Fitting a helical minibinder to Holospora phosphoglycolate phosphatase

A protein surface that mixes aromatic rings with charged groups poses an awkward chemical problem. A binder can gain by covering the rings, but any charge or backbone group that it shields from water needs a new polar partner. The target here, phosphoglycolate phosphatase from Holospora, presents such a surface to a minibinder of 86 residues. All structures and effects on binding described below are computed predictions, and none comes from a laboratory measurement.

The target sequence is: MNIFKKVDGVFFDWDGTLVDTVFSGLSMINSFLSLKGKSQIVEDLYIVSPSLSVRDAFRSLFTPDEYSEAVRDFKLFLDQRVTDVLPFDGVKSLLDFLYDREVPMGIVSNQYGDVLRRQVKQLEWERYFFYISGSGDWEQDKPSALPLIETLRNSGVEPGKSVFFVGDSLVDMVCAQHAGCTPVSIGAQAKTFDGNFVSFKNICHFYDEIKSSIESNFLGEKK

The starting binder is: SKDERFLKRQFKAYLKIFKEKGGDPNKVKPNHAESVYNKAKAIFPDLTLDEFLEILEKALDEFVEKNLSGDDAFDVLMELLKEQAK

Computed backbone of the complex, before any changes:
Amino acid sequence: MNIFKKVDGVFFDWDGTLVDTVFSGLSMINSFLSLKGKSQIVEDLYIVSPSLSVRDAFRSLFTPDEYSEAVRDFKLFLDQRVTDVLPFDGVKSLLDFLYDREVPMGIVSNQYGDVLRRQVKQLEWERYFFYISGSGDWEQDKPSALPLIETLRNSGVEPGKSVFFVGDSLVDMVCAQHAGCTPVSIGAQAKTFDGNFVSFKNICHFYDEIKSSIESNFLGEKK
Amino acid sequence: SKDERFLKRQFKAYLKIFKEKGGDPNKVKPNHAESVYNKAKAIFPDLTLDEFLEILEKALDEFVEKNLSGDDAFDVLMELLKEQAK
Repeated sequence: MNIFKKVDGVFFDWDGTLVDTVFSGLSMINSFLSLKGKSQIVEDLYIVSPSLSVRDAFRSLFTPDEYSEAVRDFKLFLDQRVTDVLPFDGVKSLLDFLYDREVPMGIVSNQYGDVLRRQVKQLEWERYFFYISGSGDWEQDKPSALPLIETLRNSGVEPGKSVFFVGDSLVDMVCAQHAGCTPVSIGAQAKTFDGNFVSFKNICHFYDEIKSSIESNFLGEKK
Repeated sequence: SKDERFLKRQFKAYLKIFKEKGGDPNKVKPNHAESVYNKAKAIFPDLTLDEFLEILEKALDEFVEKNLSGDDAFDVLMELLKEQAK
């Protein structure tokens, strides 16, 4: 059936959903720490909570007197550095289509927020998204609904079943469910989600289905 | 234009948050102001963030001082953006 009969917004996870950057954020942060002669953040801890891992590392590795300067220097490091970001096939076409149809879009990622926004800027994709939320931007990360609810509010979009949160993991499905939005799974990693959700093999399949659905609403009501 | 409609929608979302924070732009997250800038830059590609933030401040001052509707505040924002682009 037509699950995209009404589309009030499409909001996305980043890593593993739109782009293939699983370790690029950690690599960038660890490059900075290496330049400062500091210990590296361990992958296991970063994956659990990027913002807590970065915060804990900075508190551990820099004295209180150094801390403010270290944070400032890190932001300058990010601004001067170009990171290769590899979009998955079909993502650009999907974003162009939704943008052309004036569908509100945004990002909710557990990636450290400053790194996330730099990656979006590198692709020159800022214009697609109303709000871009990463780890550390809000008091809680996914699977909490908080970052999605706040992203929707800052995008002028009300939660509801006509708002879709597209992600690749169980964390994303739980987040969307708790926010009152429709979970959309890309790939196979969220198969064990015990709730209502829609699943697609990849972004291209999602794009084909949502495009077909939006175009079939040619009665003029969504112009 | 669709870019202009997106900017208007984004700006009105900003205004709603701004009012909820008591009309204090320092209580609105910087990312939200930058999100509005990104939409404005789609229309005015030479616009810098610093220029936009000055224009935003002027539009917000007028919004508060004259108790403007969101639509009227957007008209002020667009007028200021067009003047900057000259």

The binder's first helix runs from target Tyr99, Asp100 and Glu102, across Phe130, to Arg153. A loop reaches target Trp138, and the second helix lies along target Tyr131, Phe130, Arg127 and Glu126. Residues numbered 99 or higher always belong to the target, and the lower numbers used here belong to the binder. Each trial makes replacements in the template, the best design so far, which is initially the starting binder.

The first trial combines Phe6→Pro and Gln10→Glu. Next to the template, this variant is predicted to bind far worse. In the template's first helix, Phe6 rests against target Tyr99, Glu102 and Phe130, while Gln10 hydrogen-bonds to the backbone of Phe130 and Asn154. The variant has no reliable placement on the target, so any explanation is an inference. Proline may distort the helix, and glutamate lacks glutamine's hydrogen-bond donor.

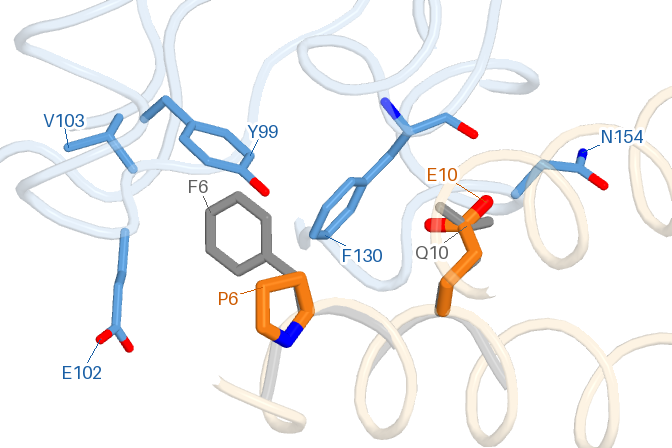
Phe6→Pro and Gln10→Glu are laid onto the template's pose, with old side chains in gray, new ones in orange, and target Tyr99, Glu102, Phe130 and Asn154 in blue. Only one of the repeated predictions is pictured each time, with dashes for its possible hydrogen bonds; only those that persist from model to model count as bonds in the text.

With Ala13→Thr, Lys29→Ile and Ser35→Gly, the binder of the second trial is expected to bind less avidly than the template. Thr13 fits more closely against target Asn154, Ser155 and Gly156 than alanine does, but Ile29 gives up the loop's contact with Trp138. Gly35 loses a marginal contact with Phe130 and Tyr131, and Gln10 loses its bond to the Asn154 backbone. These losses, perhaps with some loosening of the second helix by glycine, seem to outweigh the added packing.

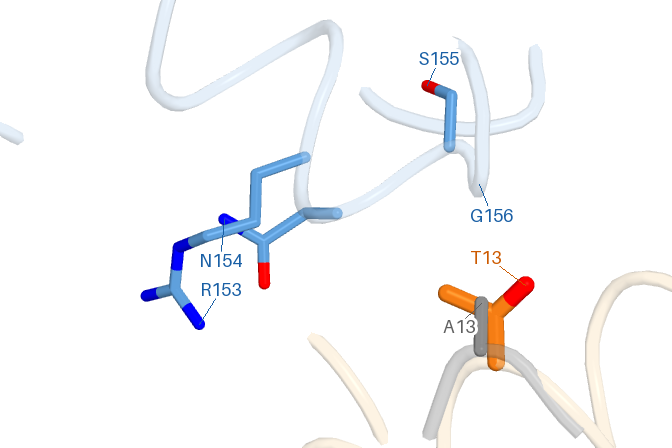
Ala13→Thr is shown beside target Arg153, Asn154, Ser155 and Gly156.

The third trial pairs Arg5→Ile with Asn38→Leu, and the computed effect on binding is strongly unfavorable. In the template, Arg5 on the first helix forms a salt bridge with target Glu102, and Asn38 on the second lies against Glu126. The variant cannot be positioned with confidence. Both replacements offer a hydrocarbon to a carboxylate, which is plausibly a poor exchange for a polar partner.

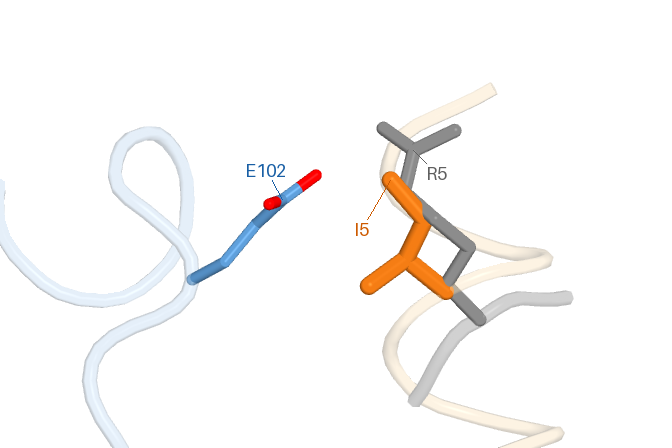
Arg5→Ile is shown with target Glu102.

The fourth trial introduces Lys39→Gln and Ala42→Val. Compared with the template, the variant is predicted to bind better. Both positions lie on the second helix. Gln39 keeps lysine's hydrogen bond to the backbone of target Arg127, though it loses the contacts with Phe129 and Phe130. Val42 settles against Arg127, which alanine scarcely reaches. Elsewhere, binder Arg9 meets Pro104, and Gln10 releases the Asn154 backbone. Valine may help by covering the hydrocarbon part of the arginine, but the two replacements are not tested separately. Both enter the template.

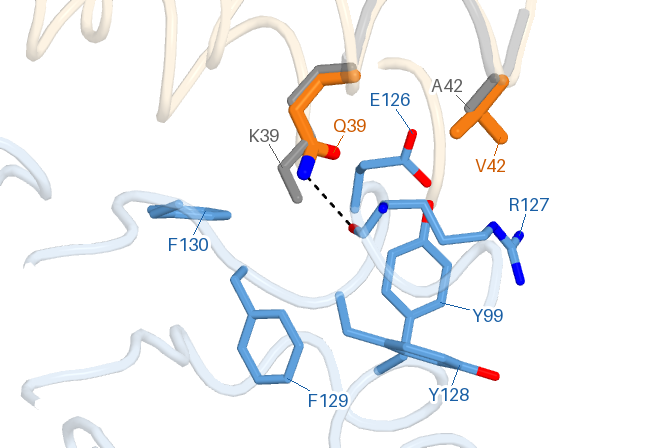
Lys39→Gln and Ala42→Val are shown near target Tyr99, Arg127, Phe129 and Phe130.

In the fifth trial, the binder with Asp3→Thr and Arg5→Ala is expected to bind less avidly than the template. Asp3 hydrogen-bonds to target Tyr99 and Arg5 pairs with Glu102, whereas threonine and alanine only graze these partners. Binder Lys2 also loses contact with Tyr99. The start of the first helix appears to lose polar attachments and gain nothing in return.

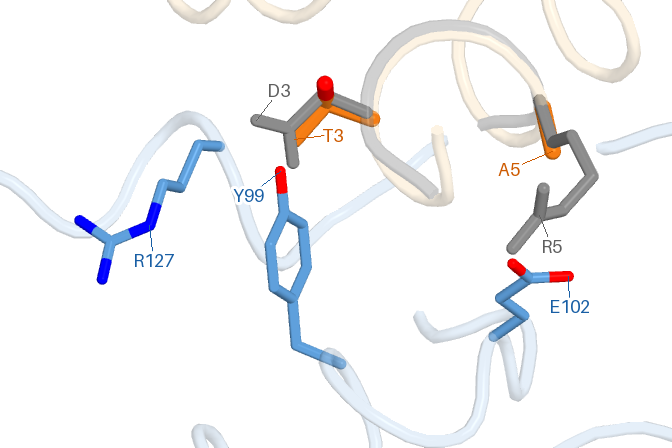
Asp3→Thr and Arg5→Ala are shown with target Tyr99, Glu102 and Arg127.

The sixth trial makes Phe6→Leu, Asn31→Gln and Val42→Ala, with essentially no predicted effect on binding. Leu6 touches the same target residues as phenylalanine, namely Tyr99, Glu102 and Phe130, which suggests that an aromatic ring is dispensable here. On the second helix, Gln31 stays against Arg117, and Ala42 in this model still reaches Arg127. Small gains and losses could be cancelling, and the template is unchanged.

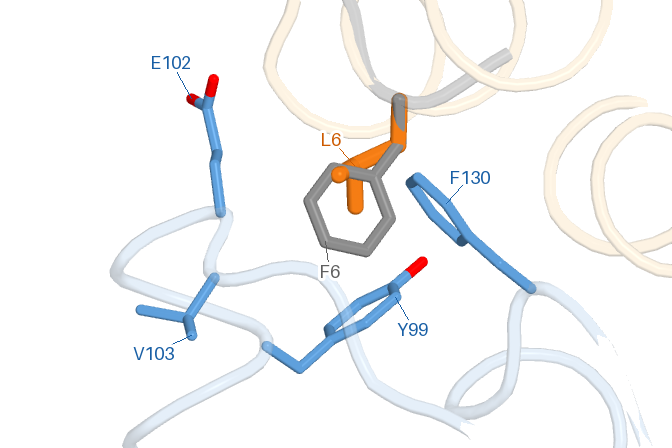
Phe6→Leu is shown among target Tyr99, Glu102, Val103 and Phe130.

The seventh trial combines Lys2→Arg, Ala13→Gly and Asn38→Arg. Next to the template, the variant is modelled as binding far worse. In the template, Lys2 forms a salt bridge with target Asp100, Ala13 rests on Ser155, and Asn38 meets Glu126. No dependable arrangement emerges for the variant. Both arginines would seem to suit their acidic neighbors, so charge offers no explanation. Their bulk, or glycine's weakening of the first helix, may be responsible.

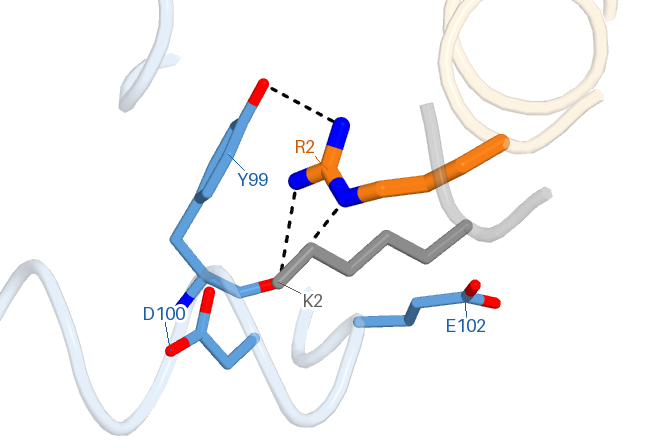
Lys2→Arg is shown beside target Tyr99, Asp100 and Glu102.

With Phe6→Ile and Ala13→Lys, the binder of the eighth trial is expected to bind far less avidly than the template. Its position on the target is uncertain, leaving only the old contacts as a guide. Isoleucine preserves the nonpolar character of the residue facing target Tyr99 and Phe130, although it changes the shape. Lysine puts a long, charged chain where a methyl group meets Ser155. That is the greater chemical change, but this trial cannot apportion the loss.

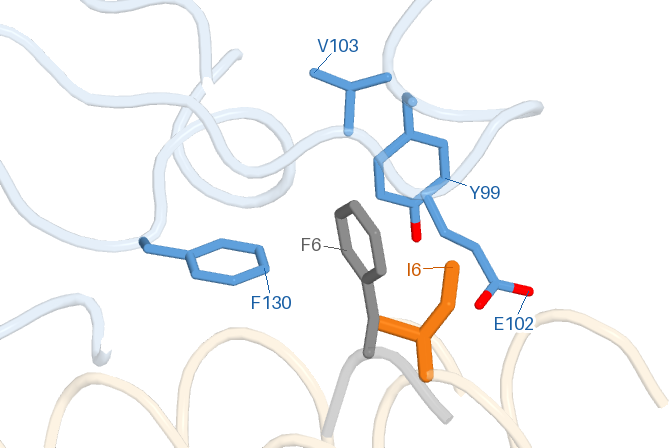
Phe6→Ile is shown with target Tyr99, Glu102, Val103 and Phe130.

The ninth trial pairs Asp3→Tyr with Lys29→Phe, and the computed effect is strongly unfavorable. The new rings lie against target Tyr99 and Trp138, respectively. However, the hydrogen bonds from Asp3 to Tyr99 and from Lys29 to the Asp137 backbone disappear, as does the contact between Lys2 and Tyr99. Lysine can lay its carbon chain on a ring while donating a hydrogen bond from its tip, and phenylalanine probably replaces only the first function.

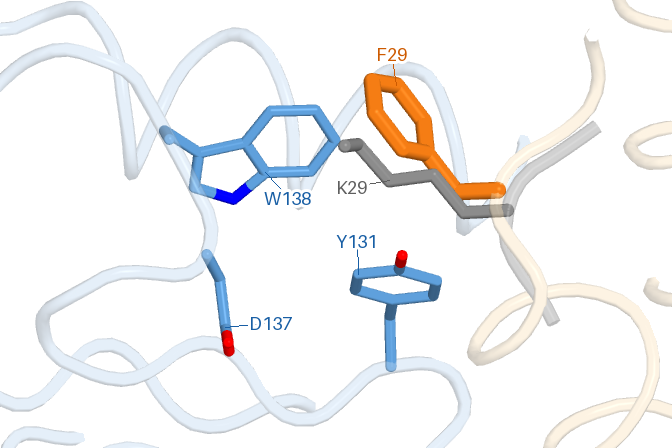
Lys29→Phe is shown near target Tyr131, Asp137 and Trp138.

The tenth trial introduces Gln10→Lys, Asn31→Lys and His32→Gln. Relative to the template, the variant is predicted to bind far worse. Lys10 hydrogen-bonds to the backbone of target Phe129 as well as Phe130, and position 31 moves from Arg117 to Asp137. Gln32 preserves histidine's contacts with Tyr131 and Asn154, except for the bond to the Asn154 backbone. The contacts hardly explain so large a loss. Repulsion between Lys31 and Arg117, or the cost of burying Lys10, may contribute.

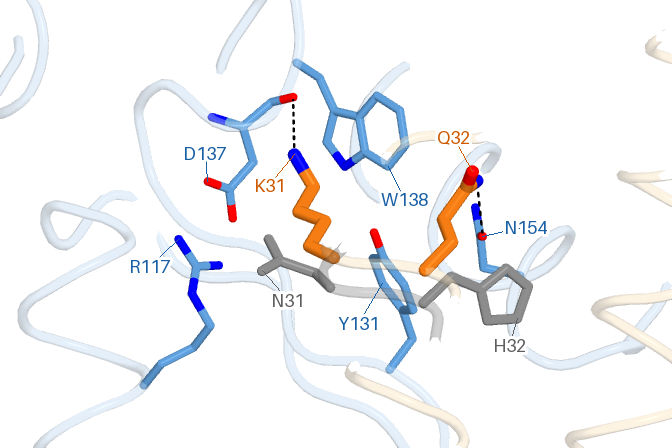
His32→Gln and Asn31→Lys are shown with target Arg117, Tyr131, Asp137 and Asn154.

In the eleventh trial, the binder with Phe6→Leu, Lys29→Pro and His32→Pro is expected to bind far less avidly than the template. Leu6 again preserves phenylalanine's contacts. Pro29, however, loses the bond to target Asp137 and only brushes Trp138, while Pro32 loses the bonds to Asn154 and most of the contact with Tyr131. The prolines are the likely cause, since they cannot donate hydrogen bonds and may distort the passage from the loop into the second helix.

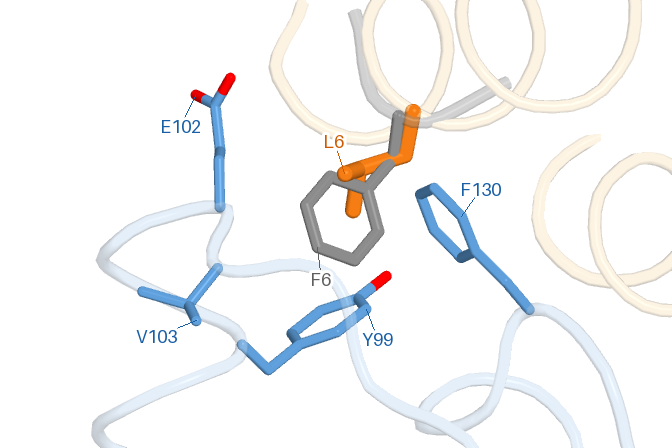
Phe6→Leu is shown beside target Tyr99, Glu102, Val103 and Phe130.

The twelfth trial makes Phe6→Val, Ile17→Trp and Lys41→Gln, with a strongly unfavorable predicted effect. In the template, Ile17 on the first helix fits against target Arg153 and Asn154, while Lys41 on the second hardly reaches Glu126. The variant yields no trustworthy complex. Valine may be too small to span Tyr99 and Phe130, or tryptophan too large for the space that isoleucine occupies.

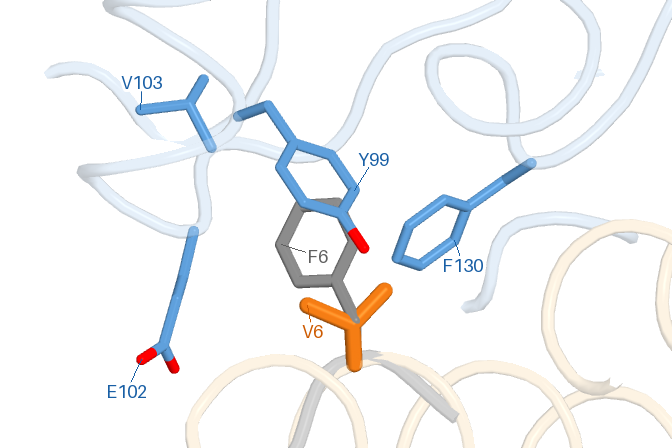
Phe6→Val is shown among target Tyr99, Glu102, Val103 and Phe130.

The thirteenth trial combines Phe6→Leu, Arg9→Met and Asn31→Gln. Next to the template, this variant is predicted to bind better. Leu6 and Gln31 keep the contacts of their predecessors. Met9, on the first helix, gives up arginine's hydrogen bond to the backbone of target Glu102 but still covers Pro104 and Phe130, a nonpolar patch that plausibly prefers an uncharged chain. The neutral sixth trial shares Leu6 and Gln31, which points toward methionine, but it also lacks Val42, so the comparison is not decisive. All three replacements are carried forward.

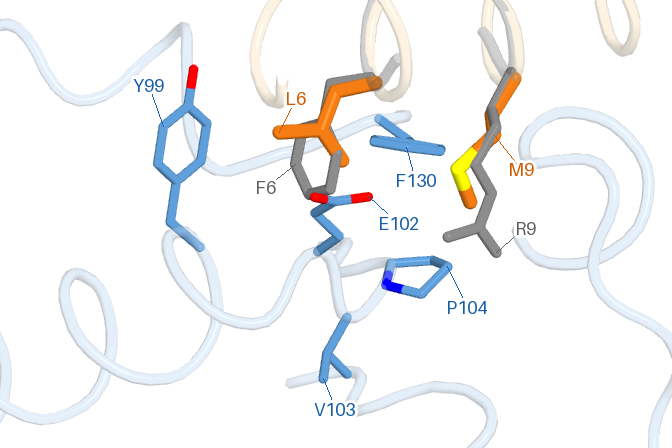
Phe6→Leu and Arg9→Met are shown with target Tyr99, Glu102, Pro104 and Phe130.

With Asp3→Glu and Ser35→Asn, the binder of the fourteenth trial is expected to bind more avidly than the template. Glu3 loses the hydrogen bond to target Tyr99. Asn35 keeps the bond that serine makes to the Phe130 backbone in the current template, and also presses against that residue. Nearby, binder Gln31 gains contact with Tyr131 and a bond to the Ile132 backbone, and Gln39 regains a bond to the Arg127 backbone. A closer fit of the second helix seems to outweigh the loss at position 3, and both replacements join the template.

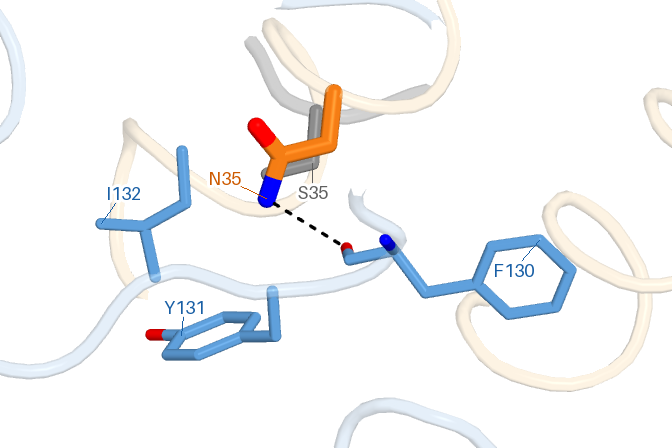
Ser35→Asn is shown alongside target Phe130, Tyr131 and Ile132.

The fifteenth trial makes Lys2→Arg, Ala13→Phe and His32→Ile, and the computed effect is strongly unfavorable. Arg2 keeps the salt bridge to target Asp100 but leaves Tyr99 and Glu102. Phe13 spreads over Asn154, Ser155 and Gly156, while Ile32 cannot reproduce histidine's hydrogen bonds to Asn154. Elsewhere, binder Leu6 parts from Phe130, Met9 from Pro104, and Lys16 from its salt-bridge partner Glu158. These scattered losses suggest that the large ring may lever the first helix away.

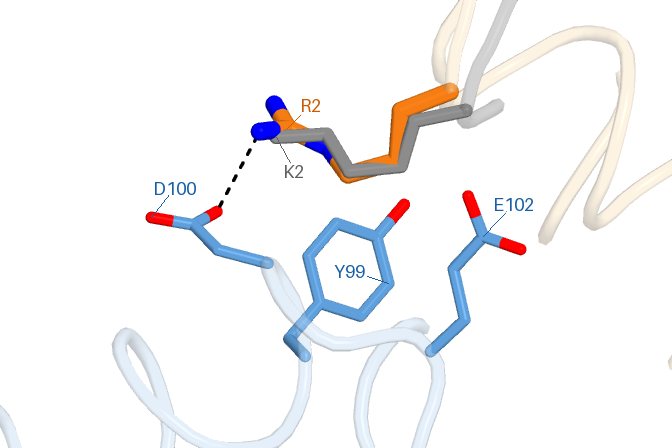
Lys2→Arg is shown with target Tyr99, Asp100 and Glu102.

The sixteenth trial pairs Glu20→Asp with Lys29→Glu. Compared with the template, the variant is predicted to bind worse. Although shorter, Asp20 maintains the first helix's salt bridge to target Arg153. Glu29 loses both Trp138 and the Asp137 backbone, and merely skims Tyr131. The charge reversal is the likelier cause, because a carboxylate cannot donate lysine's hydrogen bond and may be repelled by Asp137.

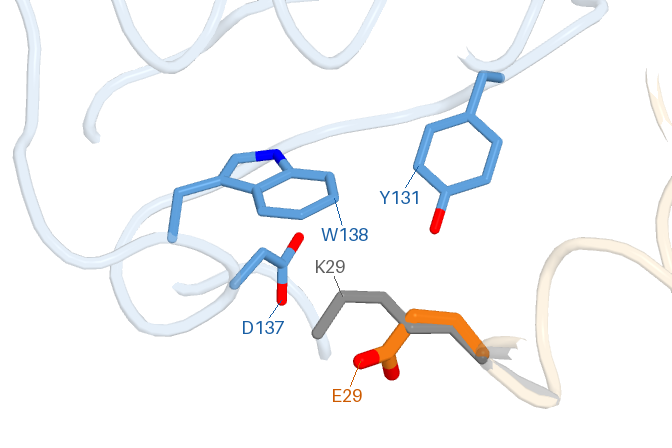
Lys29→Glu is shown near target Tyr131, Asp137 and Trp138.

In the seventeenth trial, the binder with Leu6→Ile and Val42→Leu is expected to bind about as avidly as the template. Ile6 still meets target Tyr99, Glu102 and Phe130, and Leu42 still covers Arg127. Binder Met9 shifts from Pro104 to Glu102, and Asn35 loses its packing against Phe130. The tolerance of isoleucine here suggests that Lys13 is the main difficulty in the eighth trial, although the templates differ. Neither replacement is retained.

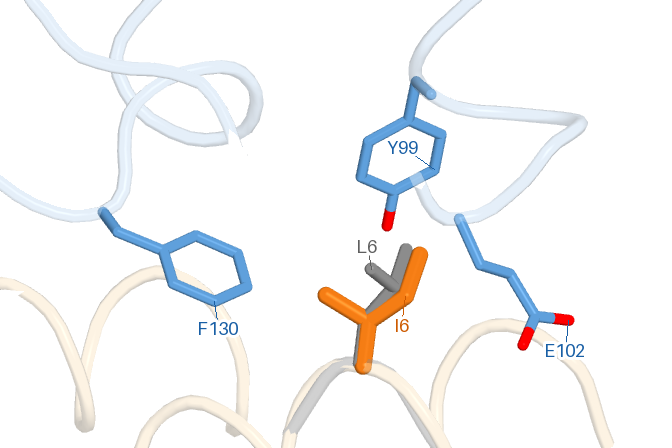
Leu6→Ile is shown beside target Tyr99, Glu102 and Phe130.

The best design overall is therefore that of the fourteenth trial, carrying Asp3→Glu, Phe6→Leu, Arg9→Met, Asn31→Gln, Ser35→Asn, Lys39→Gln and Ala42→Val. It is predicted to bind far better than the starting binder, and its interface is modelled with confidence.

Its sequence is: SKEERLLKMQFKAYLKIFKEKGGDPNKVKPQHAENVYNQAKVIFPDLTLDEFLEILEKALDEFVEKNLSGDDAFDVLMELLKEQAK

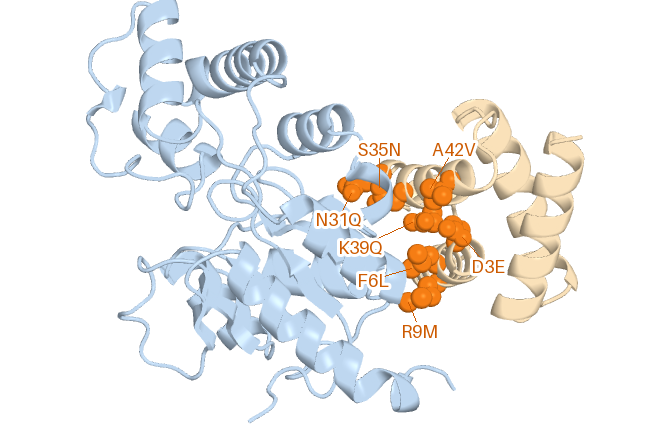
The whole final complex is shown with the target in pale blue, the binder in pale orange, and side chains that differ from the start as orange spheres.

The predictions favor a binder with a compact nonpolar center and polar attachments around it, though each preference is inferred from replacements made in groups. At the center, leucine or isoleucine at position 6 and methionine at 9 cover the region around target Tyr99, Pro104 and Phe130, with Gln10 alongside. On the second helix, neutral amides at 31, 35 and 39 hydrogen-bond to the target backbone, His32 holds Asn154, Asn38 meets Glu126, and valine or leucine at 42 covers Arg127.

Around the edge, the favored designs keep the salt bridges from binder Lys2, Arg5, Lys16 and Glu20 to target Asp100, Glu102, Glu158 and Arg153, respectively. They also keep Lys29 against Asp137 and Trp138, a small alanine at 13, and isoleucine at 17. The predictions argue against proline or glycine in the contacting segments, added bulk at 13 or 17, new charges at 10 or 31, and nonpolar substitutes for the polar side chains at 5, 29 and 32.